Researcher: How can an antibody grip helices whose exposed aromatic rings, costly to leave in water, sit among charges that are costly to bury? The target is hemerythrin from Orenia, possibly one domain of it.

Target: MFIKWADDFNIGIELIDRQHQEIFRQTNNFLKKLEKNKDNREKSTETVEHLFYFLSDYFVTHFNDEEELQLKYKYPKYERHKEIHQNFIRKINKIKYEFFDEEESIDELVEIITDKIMEWLINHIAEEDTKISEYIKTHDIK

Starting Fv: VH: QVQLQQSGPELVRPGVSVKISCKGSGYFETDYIMHWVKQSHAESLEWIGVILPGFDYINYNQKFKDKATMTVDISSSTAYLELARLTSEDSAIYYCARPRRSNTAFAYWGQGTLVTVSS VL: DIVMTQTPKFLLVSAGDKVTITCKASQSIGKFITWYQQKPGQSPKLLIYYASKRQTGVPDRFTGSGYGTDFTFTISTVQAEDLAVYFCQQTLMSPYTFGGGTKVEIK

A model of the two together, with the target as the first chain:
Amino acid sequence: MFIKWADDFNIGIELIDRQHQEIFRQTNNFLKKLEKNKDNREKSTETVEHLFYFLSDYFVTHFNDEEELQLKYKYPKYERHKEIHQNFIRKINKIKYEFFDEEESIDELVEIITDKIMEWLINHIAEEDTKISEYIKTHDIK
Amino acid sequence: QVQLQQSGPELVRPGVSVKISCKGSGYFETDYIMHWVKQSHAESLEWIGVILPGFDYINYNQKFKDKATMTVDISSSTAYLELARLTSEDSAIYYCARPRRSNTAFAYWGQGTLVTVSS
Amino acid sequence: DIVMTQTPKFLLVSAGDKVTITCKASQSIGKFITWYQQKPGQSPKLLIYYASKRQTGVPDRFTGSGYGTDFTFTISTVQAEDLAVYFCQQTLMSPYTFGGGTKVEIK
């Protein structure tokens, strides 16, 4: 399975765009590794768990960088945007504690990554992050 | 069985660097997560950072960003913590630690490496 | 950074007593708190994670509870082998900060 990057996901902020692309790249690299290991249940489970752990920690770093940018440019919806980020981190961490304490299907974990985490990111970029870029362009230039 | 074996105690002068090793045994892949923790006193634990081998990703606690360098030698399953420009405030026990699964509850700890910075 | 304020710093108790240790987070961390035991000369040992879940092999006299900012760790009937320093840690987001520890001594 492959999660396709589209150029219209770029919001025009180099650091943030690179981080969004890195999330897609790492996710796809591990989905490819999962296909190579499809006949080894233990390896497949480890691959999915490691990808999920990487994504959850990387989102914290990414959100911190995004929020620092918002503070730098005095983005008026900073507090609401930060709350959206914190709610997402709590959801990811709940999954980490609930799914990885029990025997879980690999297919369920892959579905969570693709259909909940990555879809959330795409929608968050389109609905929230683009507003940051537009604010900066209209208020920082002049 | 996962075991974390750290290098032995270090007695060093101020201004030098020290490099602590943490060798994992059992089943390790390049994607395994390693954390480092500093204990200055019996009642003082501080998270230093995490390194994710295979992702080229390192996250430092800002307090340690200019003090600590984490690396991994994948071929030997050994993580390293290097501490630069040591002062008496760096005297502590340093632990490597990792979660059992993909949570942040540290189920596995190295035995600790005592670093003593003498004048 | 999320500050974890742990109290008390020190407890002197008799065997059979109930021990109660609290941690207060500077902002909500949901259930993302972990409790460790560190006996003299040893590495920390995981006891409780996700506020109330016991790690495998941990006796049921050790319990944890709480949500949001206020968390409690309890030893229902303390035993001589429970002499240790106990730590909480928030596990919601990096840096994954620890409480200041509670030294428990047995008379």
């Amino acid at each position: 399975m492959f999660i396709k990057w589209a150029d219209d996901f770029n919001i025009g902020i180099e650091l943030i765009d690179r981080q969004h692309q890195e999330i897609f790249r790492q996710t796809n690299n591990f989905l490819k590794k999962l296909e190579k290991n499809k006949d080894n249940r233990e390896k497949s489970t480890e691959t999915v768990e490691h990808l999920f752990y990487f994504l959850s920690d990387y989102f914290v770093t990414h959100f911190n960088d995004e929020e620092e940018l918002q503070l730098k440019y005095k983005y008026p919806k900073y507090e609401r945007h930060k709350e959206i980020h914190q709610n997402f981190i709590r959801k990811i961490n709940k999954i980490k504690y609930e799914f990885f304490d029990e025997e879980e299907s690999i297919d369920e974990l892959v579905e969570i990554i693709t259909d909940k985490i990555m879809e959330w990111l795409i929608n968050h970029i389109a609905e929230e992050d683009t507003k940051i870029s537009e604010y900066i362009k209209t208020h920082d230039i002049k | 069985q996962v075991q974390l074996q750290q290098s032995g105690p270090e007695l060093v002068r101020p201004g030098v660097s020290v490099k602590i090793s943490c060798k994992g045994s059992g089943y390790f892949e390049t994607d395994y997560i390693m954390h480092w923790v500093k204990q200055s006193h019996a009642e003082s634990l501080e998270w230093i950072g995490v390194i994710l081998p295979g992702f080229d990703y390192i996250n430092y606690n800002q307090k340690f960003k200019d003090k600590a360098t984490m690396t991994v030698d994948i071929s030997s399953s050994t993580a390293y913590l290097e501490l630069a420009r040591l002062t008496s405030e760096d005297s502590a026990i340093y632990y490597c630690a990792r979660p059992r699964r993909s949570n942040t509850a540290f189920a596995y700890w190295g035995q600790g490496t005592l670093v003593t910075v003498s004048s | 950074d999320i500050v974890m304020t742990q109290t008390p710093k020190f407890l002197l108790v008799s065997a059979g007593d109930k021990v109660t240790i609290t941690c207060k987070a500077s902002q909500s961390i949901g259930k993302f708190i972990t409790w460790y035991q560190q006996k003299p000369g040893q590495s920390p040992k995981l006891l409780i994670y996700y506020a109330s879940k016991r790690q495998t092999g941990v006796p049921d006299r050790f319990t944890g509870s709480g949500y949001g900012t206020d968390f409690t760790f309890t030893i229902s009937t303390v035993q001589a082998e429970d002499l240790a320093v106990y730590f909480c840690q928030q596990t919601l987001m990096s840096p994954y900060t620890f409480g200041g520890g509670t030294k428990v001594e047995i008379k």

Modeller: All structures and binding effects here are predicted, not measured. Numbering is sequential along each chain. Binder residues carry HC (heavy chain) or LC (light chain); the others are the target's.

Researcher: HC Ser102 rests against Glu49 and Phe100. Would S102I impair predicted recognition?

Modeller: No, it stays about steady. Isoleucine also reaches Phe52, Tyr53 and Lys96, but HC Pro99 loses Tyr53, perhaps offsetting that. The starting design remains the template.

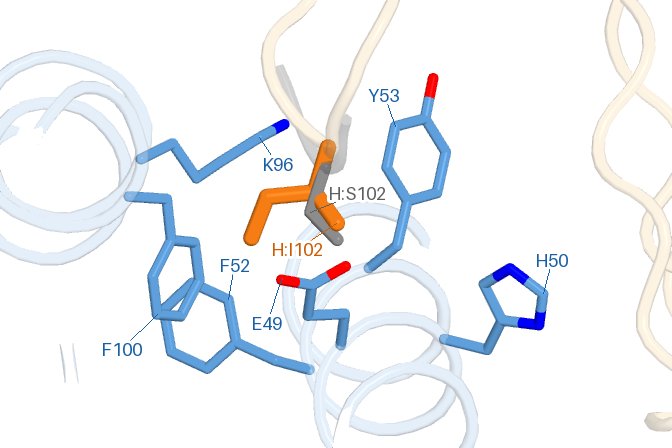
HC S102I near Glu49 and Phe100, with the old side chain gray, the new orange and target residues blue. Here and below, any dashes link polar atoms that lie close in one sampled model; only those that persist from model to model count as bonds in the text.

Researcher: HC Tyr32 grazes His50, LC Tyr50 packs against Tyr97, and LC Thr91 hydrogen-bonds to it. Is HC Y32S with LC Y50L/T91M a weaker or stronger partner?

Modeller: Weaker, by prediction. Both LC positions lose Tyr97, as do HC Asn103 and LC Tyr49. Uncovering that ring may be the cost.

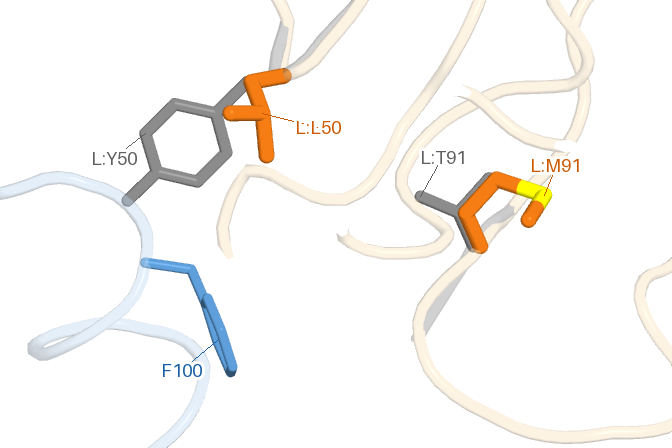
LC Y50L/T91M near Phe100, with the old binder overlaid on the new pose.

Researcher: HC Phe55 lies against His50, Leu51 and Phe54, HC Pro99 against Tyr53, and LC Phe32 against Tyr97. HC Arg101 pairs with Glu49. Up, down or flat after HC F55L/P99D/R101D with LC F32N?

Modeller: Predicted binding is far down, with no reliable pose. Losing two rings and putting acids near Glu49 are plausible, inseparable causes.

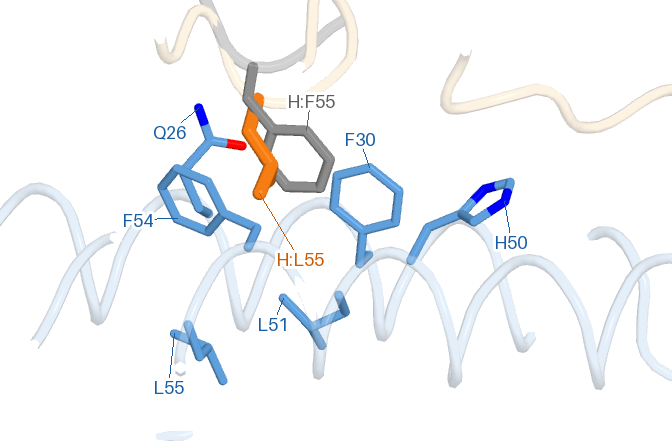
HC F55L near His50, Leu51 and Phe54, overlaid on the earlier pose.

Researcher: LC Tyr49, in the framework, touches Tyr97 and hydrogen-bonds to Asp101. Y49W would impair recognition: true?

Modeller: True, severely, in the prediction. Tryptophan touches both residues but loses the hydrogen bond. That alone hardly explains so large a drop.

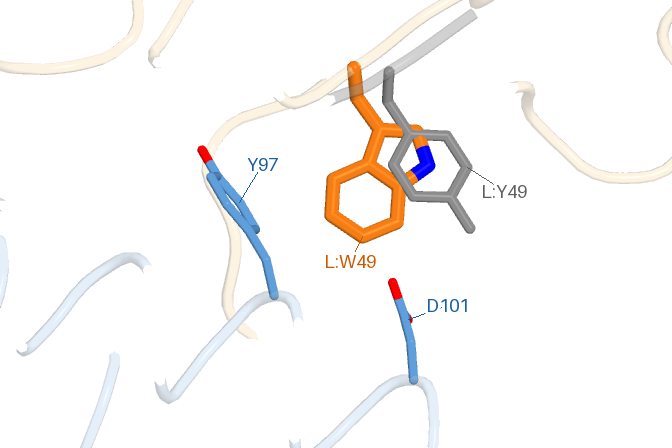
LC Y49W beside Tyr97 and Asp101.

Researcher: HC Thr104 hydrogen-bonds to Tyr97. Does T104L make a weaker or stronger partner?

Modeller: Much weaker, as modelled, and its placement is uncertain. Leucine is larger and lacks a hydroxyl, so this spot probably suits something small and polar.

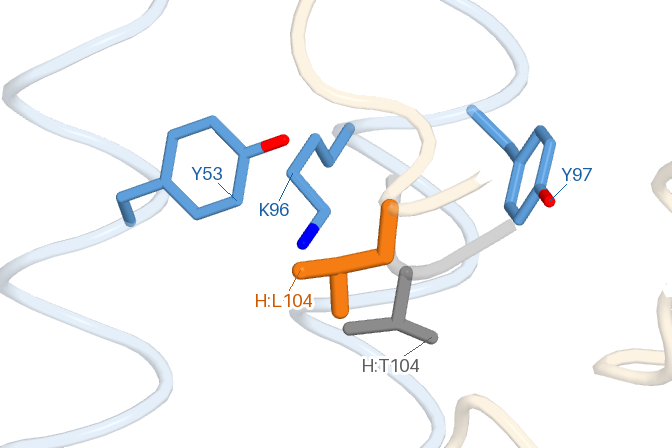
HC T104L with Tyr53, Lys96 and Tyr97.

Researcher: HC Ile33 touches Tyr53, HC Val50 grazes Asp57, and LC Tyr50 meets Tyr97. HC Tyr57 covers Phe54 and Tyr58 and hydrogen-bonds to Asp57 and Thr61. Where does binding go after HC I33R/V50I/Y57S with LC Y50W?

Modeller: Sharply down, the prediction says, without a trustworthy pose. Serine cannot replace a ring's packing, and arginine may crowd Tyr53, but no substitution is isolated.

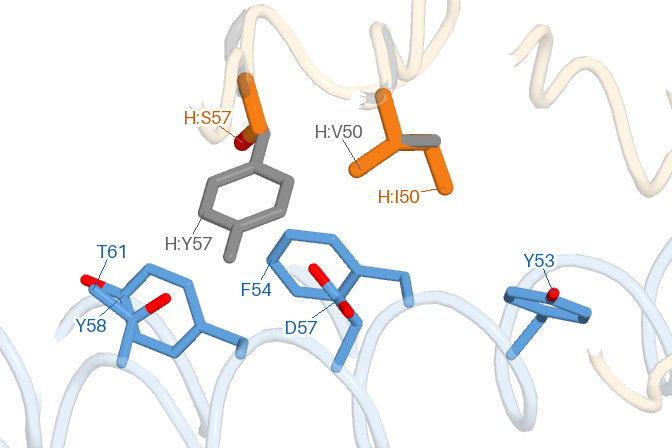
HC V50I/Y57S near Phe54, Asp57 and Tyr58, overlaid on the earlier pose.

Researcher: HC Val50 and HC Asn59 just brush Asp57, while HC Ser102 meets Glu49 and Phe100. Would HC V50N/N59A/S102L impair recognition?

Modeller: Yes, the predicted loss is large. HC Leu102 makes a backbone hydrogen bond to Glu49 but leaves Phe100, and packing on Tyr53, Lys94 and Tyr97 thins elsewhere. Isoleucine was tolerated here, so bulk alone seems an insufficient explanation.

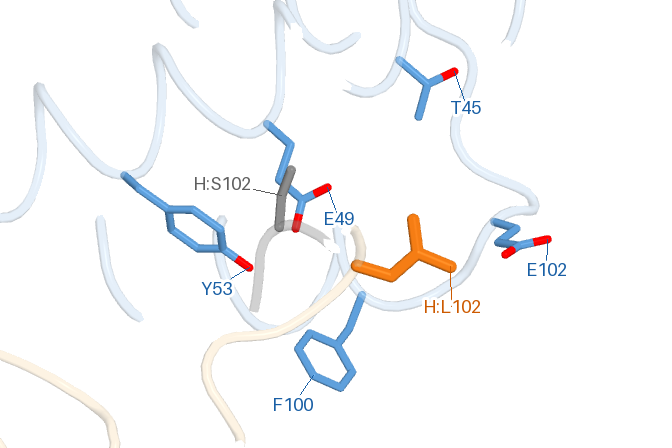
HC S102L near Glu49 and Phe100, with the old binder overlaid on the new pose.

Researcher: LC Gly30 has no lasting target contact. Is the G30D mutant weaker or stronger?

Modeller: Stronger, the model suggests, and it becomes the template. Aspartate forms a salt bridge with Arg90, likely supplying a complementary charge where glycine offered nothing.

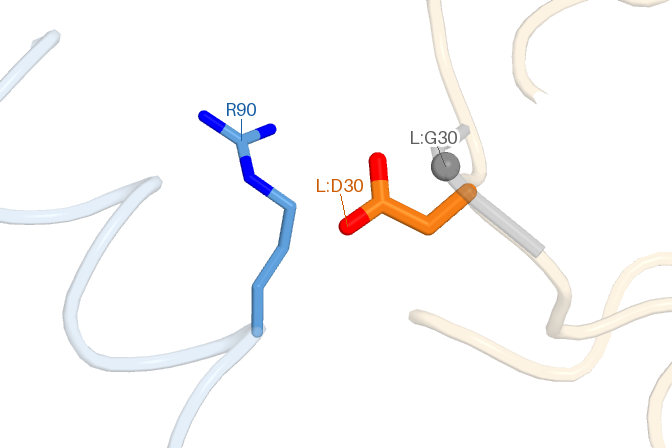
LC G30D beside Arg90.

Researcher: In this template, HC Thr30 hydrogen-bonds to Glu46 and HC Arg100 pairs with Asp101. HC Phe55 and HC Ser102 still meet Phe54 and Phe100, respectively. Up, down or flat for HC T30Q/F55S/R100S/S102N?

Modeller: Down, computationally. Both polar links vanish, as does the Arg90 bridge, and HC Ser55 packs only against Phe30. The losses probably add up.

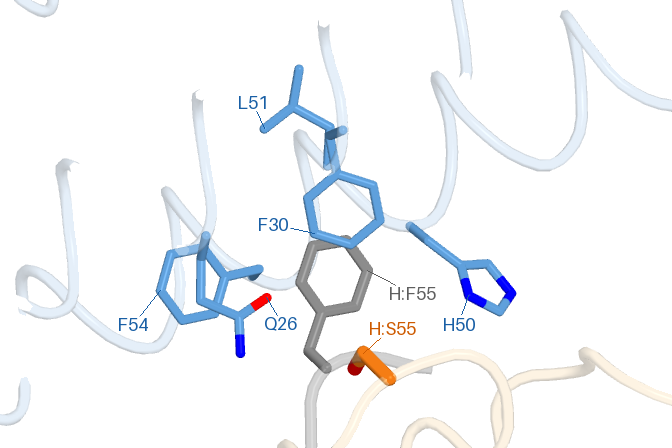
HC F55S with Gln26, Phe30, His50, Leu51 and Phe54.

Researcher: HC Tyr32 has no steady contact, HC Tyr57 covers Phe54, Asp57 and Tyr58, LC Ser28 grazes Arg90, and LC Thr91 bonds to Tyr97. HC Y32W/Y57L with LC S28F/T91D would impair recognition: true?

Modeller: True, and heavily, as predicted. LC Phe28 packs against Arg90 and LC Asp91 keeps the Tyr97 bond, but HC Leu57 loses both aromatic partners and its hydrogen bond to Asp57. That missing ring is a likely contributor.

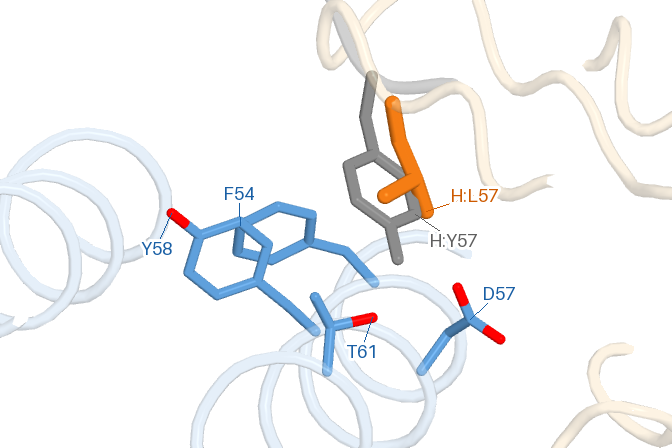
HC Y57L with Phe54, Asp57 and Tyr58.

Researcher: HC Glu29 lacks steady contacts, HC Phe55 sits against Gln26, His50, Leu51 and Phe54, and LC Tyr96 hydrogen-bonds to Asp57. Is HC E29F/F55Y with LC Y96F weaker or stronger?

Modeller: Weaker, by computation. LC Phe96 lacks the hydroxyl for Asp57, and HC Tyr55 shifts toward Lys33 and Glu46, leaving Leu51 and Phe54. Either could contribute.

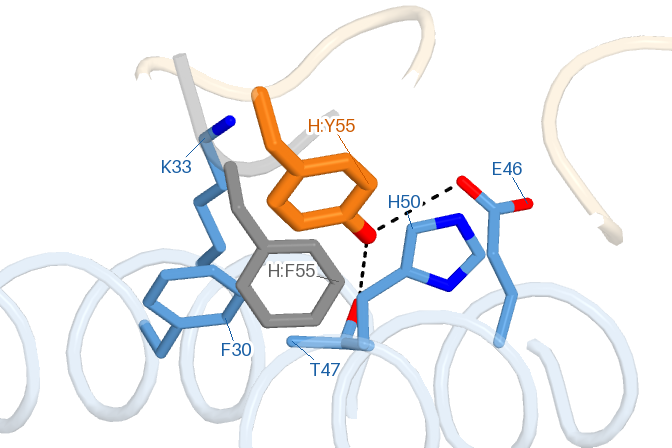
HC F55Y near Lys33, Glu46 and His50, with the old binder overlaid on the new pose.

Researcher: HC Leu52 touches Tyr53 and Phe54, beside HC Phe55's patch. HC Arg101 pairs with Glu49, which HC Ser102 also touches. Up, down or flat after HC L52I/F55Y/R101G/S102A?

Modeller: Up, in the prediction, giving a new template. Here HC Tyr55 retains the patch and hydrogen-bonds to Leu51's backbone. HC Ile52 keeps Phe54, and HC Ala102 gains a backbone bond to Lys96. These gains may outweigh the lost Glu49 bridge, though credit cannot be divided, and tyrosine's fit seems to depend on the accompanying substitutions.

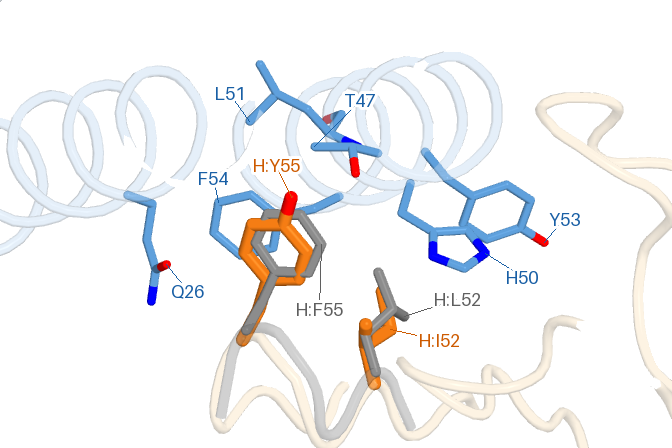
HC L52I/F55Y with Gln26, Leu51 and Phe54.

Researcher: HC Val50 grazes Asp57, HC Tyr55 holds Leu51, and LC Tyr50 now touches Tyr97 and hydrogen-bonds to Glu98. Would HC V50L/Y55I with LC Y50F impair recognition?

Modeller: Yes, predicted recognition suffers. HC Ile55 loses Leu51, and LC Phe50 keeps Tyr97 but loses Glu98. Both tyrosine hydroxyls may have been useful.

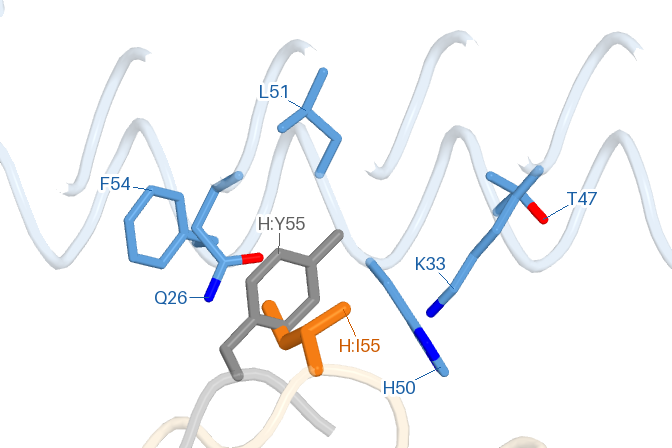
HC Y55I with Gln26, His50, Leu51 and Phe54.

Researcher: HC Tyr32 makes no lasting contact, HC Asn103 packs against and hydrogen-bonds to Tyr97, and HC Ala105 grazes that ring. Is HC Y32I/N103R/A105D weaker or stronger?

Modeller: Stronger, as modelled, so all three are kept. HC Arg103 packs against Tyr97, HC Asp105 hydrogen-bonds to it through backbone and side chain, and LC Thr91 regains its bond there. HC Ile32 stays out of contact. Fuller engagement of Tyr97 plausibly explains the group's gain.

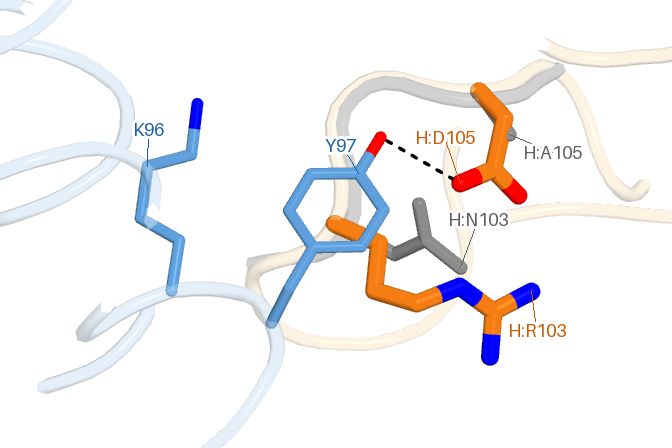
HC N103R/A105D with Lys96 and Tyr97.

Researcher: Which design is best overall?

Modeller: This one, predicted to bind far better than the start, with a confidently modelled interface. It carries HC Y32I/L52I/F55Y/R101G/S102A/N103R/A105D and LC G30D.

Final Fv: VH: QVQLQQSGPELVRPGVSVKISCKGSGYFETDIIMHWVKQSHAESLEWIGVIIPGYDYINYNQKFKDKATMTVDISSSTAYLELARLTSEDSAIYYCARPRGARTDFAYWGQGTLVTVSS VL: DIVMTQTPKFLLVSAGDKVTITCKASQSIDKFITWYQQKPGQSPKLLIYYASKRQTGVPDRFTGSGYGTDFTFTISTVQAEDLAVYFCQQTLMSPYTFGGGTKVEIK

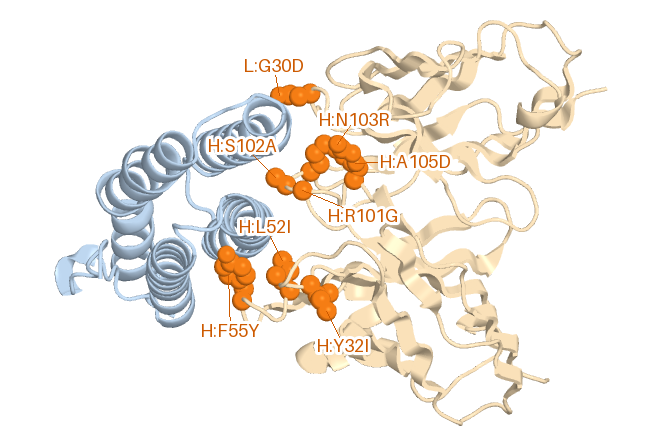
The final complex, with the target pale blue, the binder pale orange and substituted side chains as orange spheres.

Researcher: What does this target want?

Modeller: The predictions favor rings at HC 55 and HC 57 around Phe54, and aromatic packing from LC Phe32, LC Tyr49 and LC Tyr50 around Tyr97. They favor hydrogen-bonding groups at HC 104, HC 105 and LC 91 for Tyr97, a hydroxyl at LC 96 for Asp57, and an acid at LC 30 for Arg90. They disfavor tryptophan at LC 49, leucine at HC 104 and, on evidence from combined substitutions only, trading the interface rings for small or aliphatic side chains.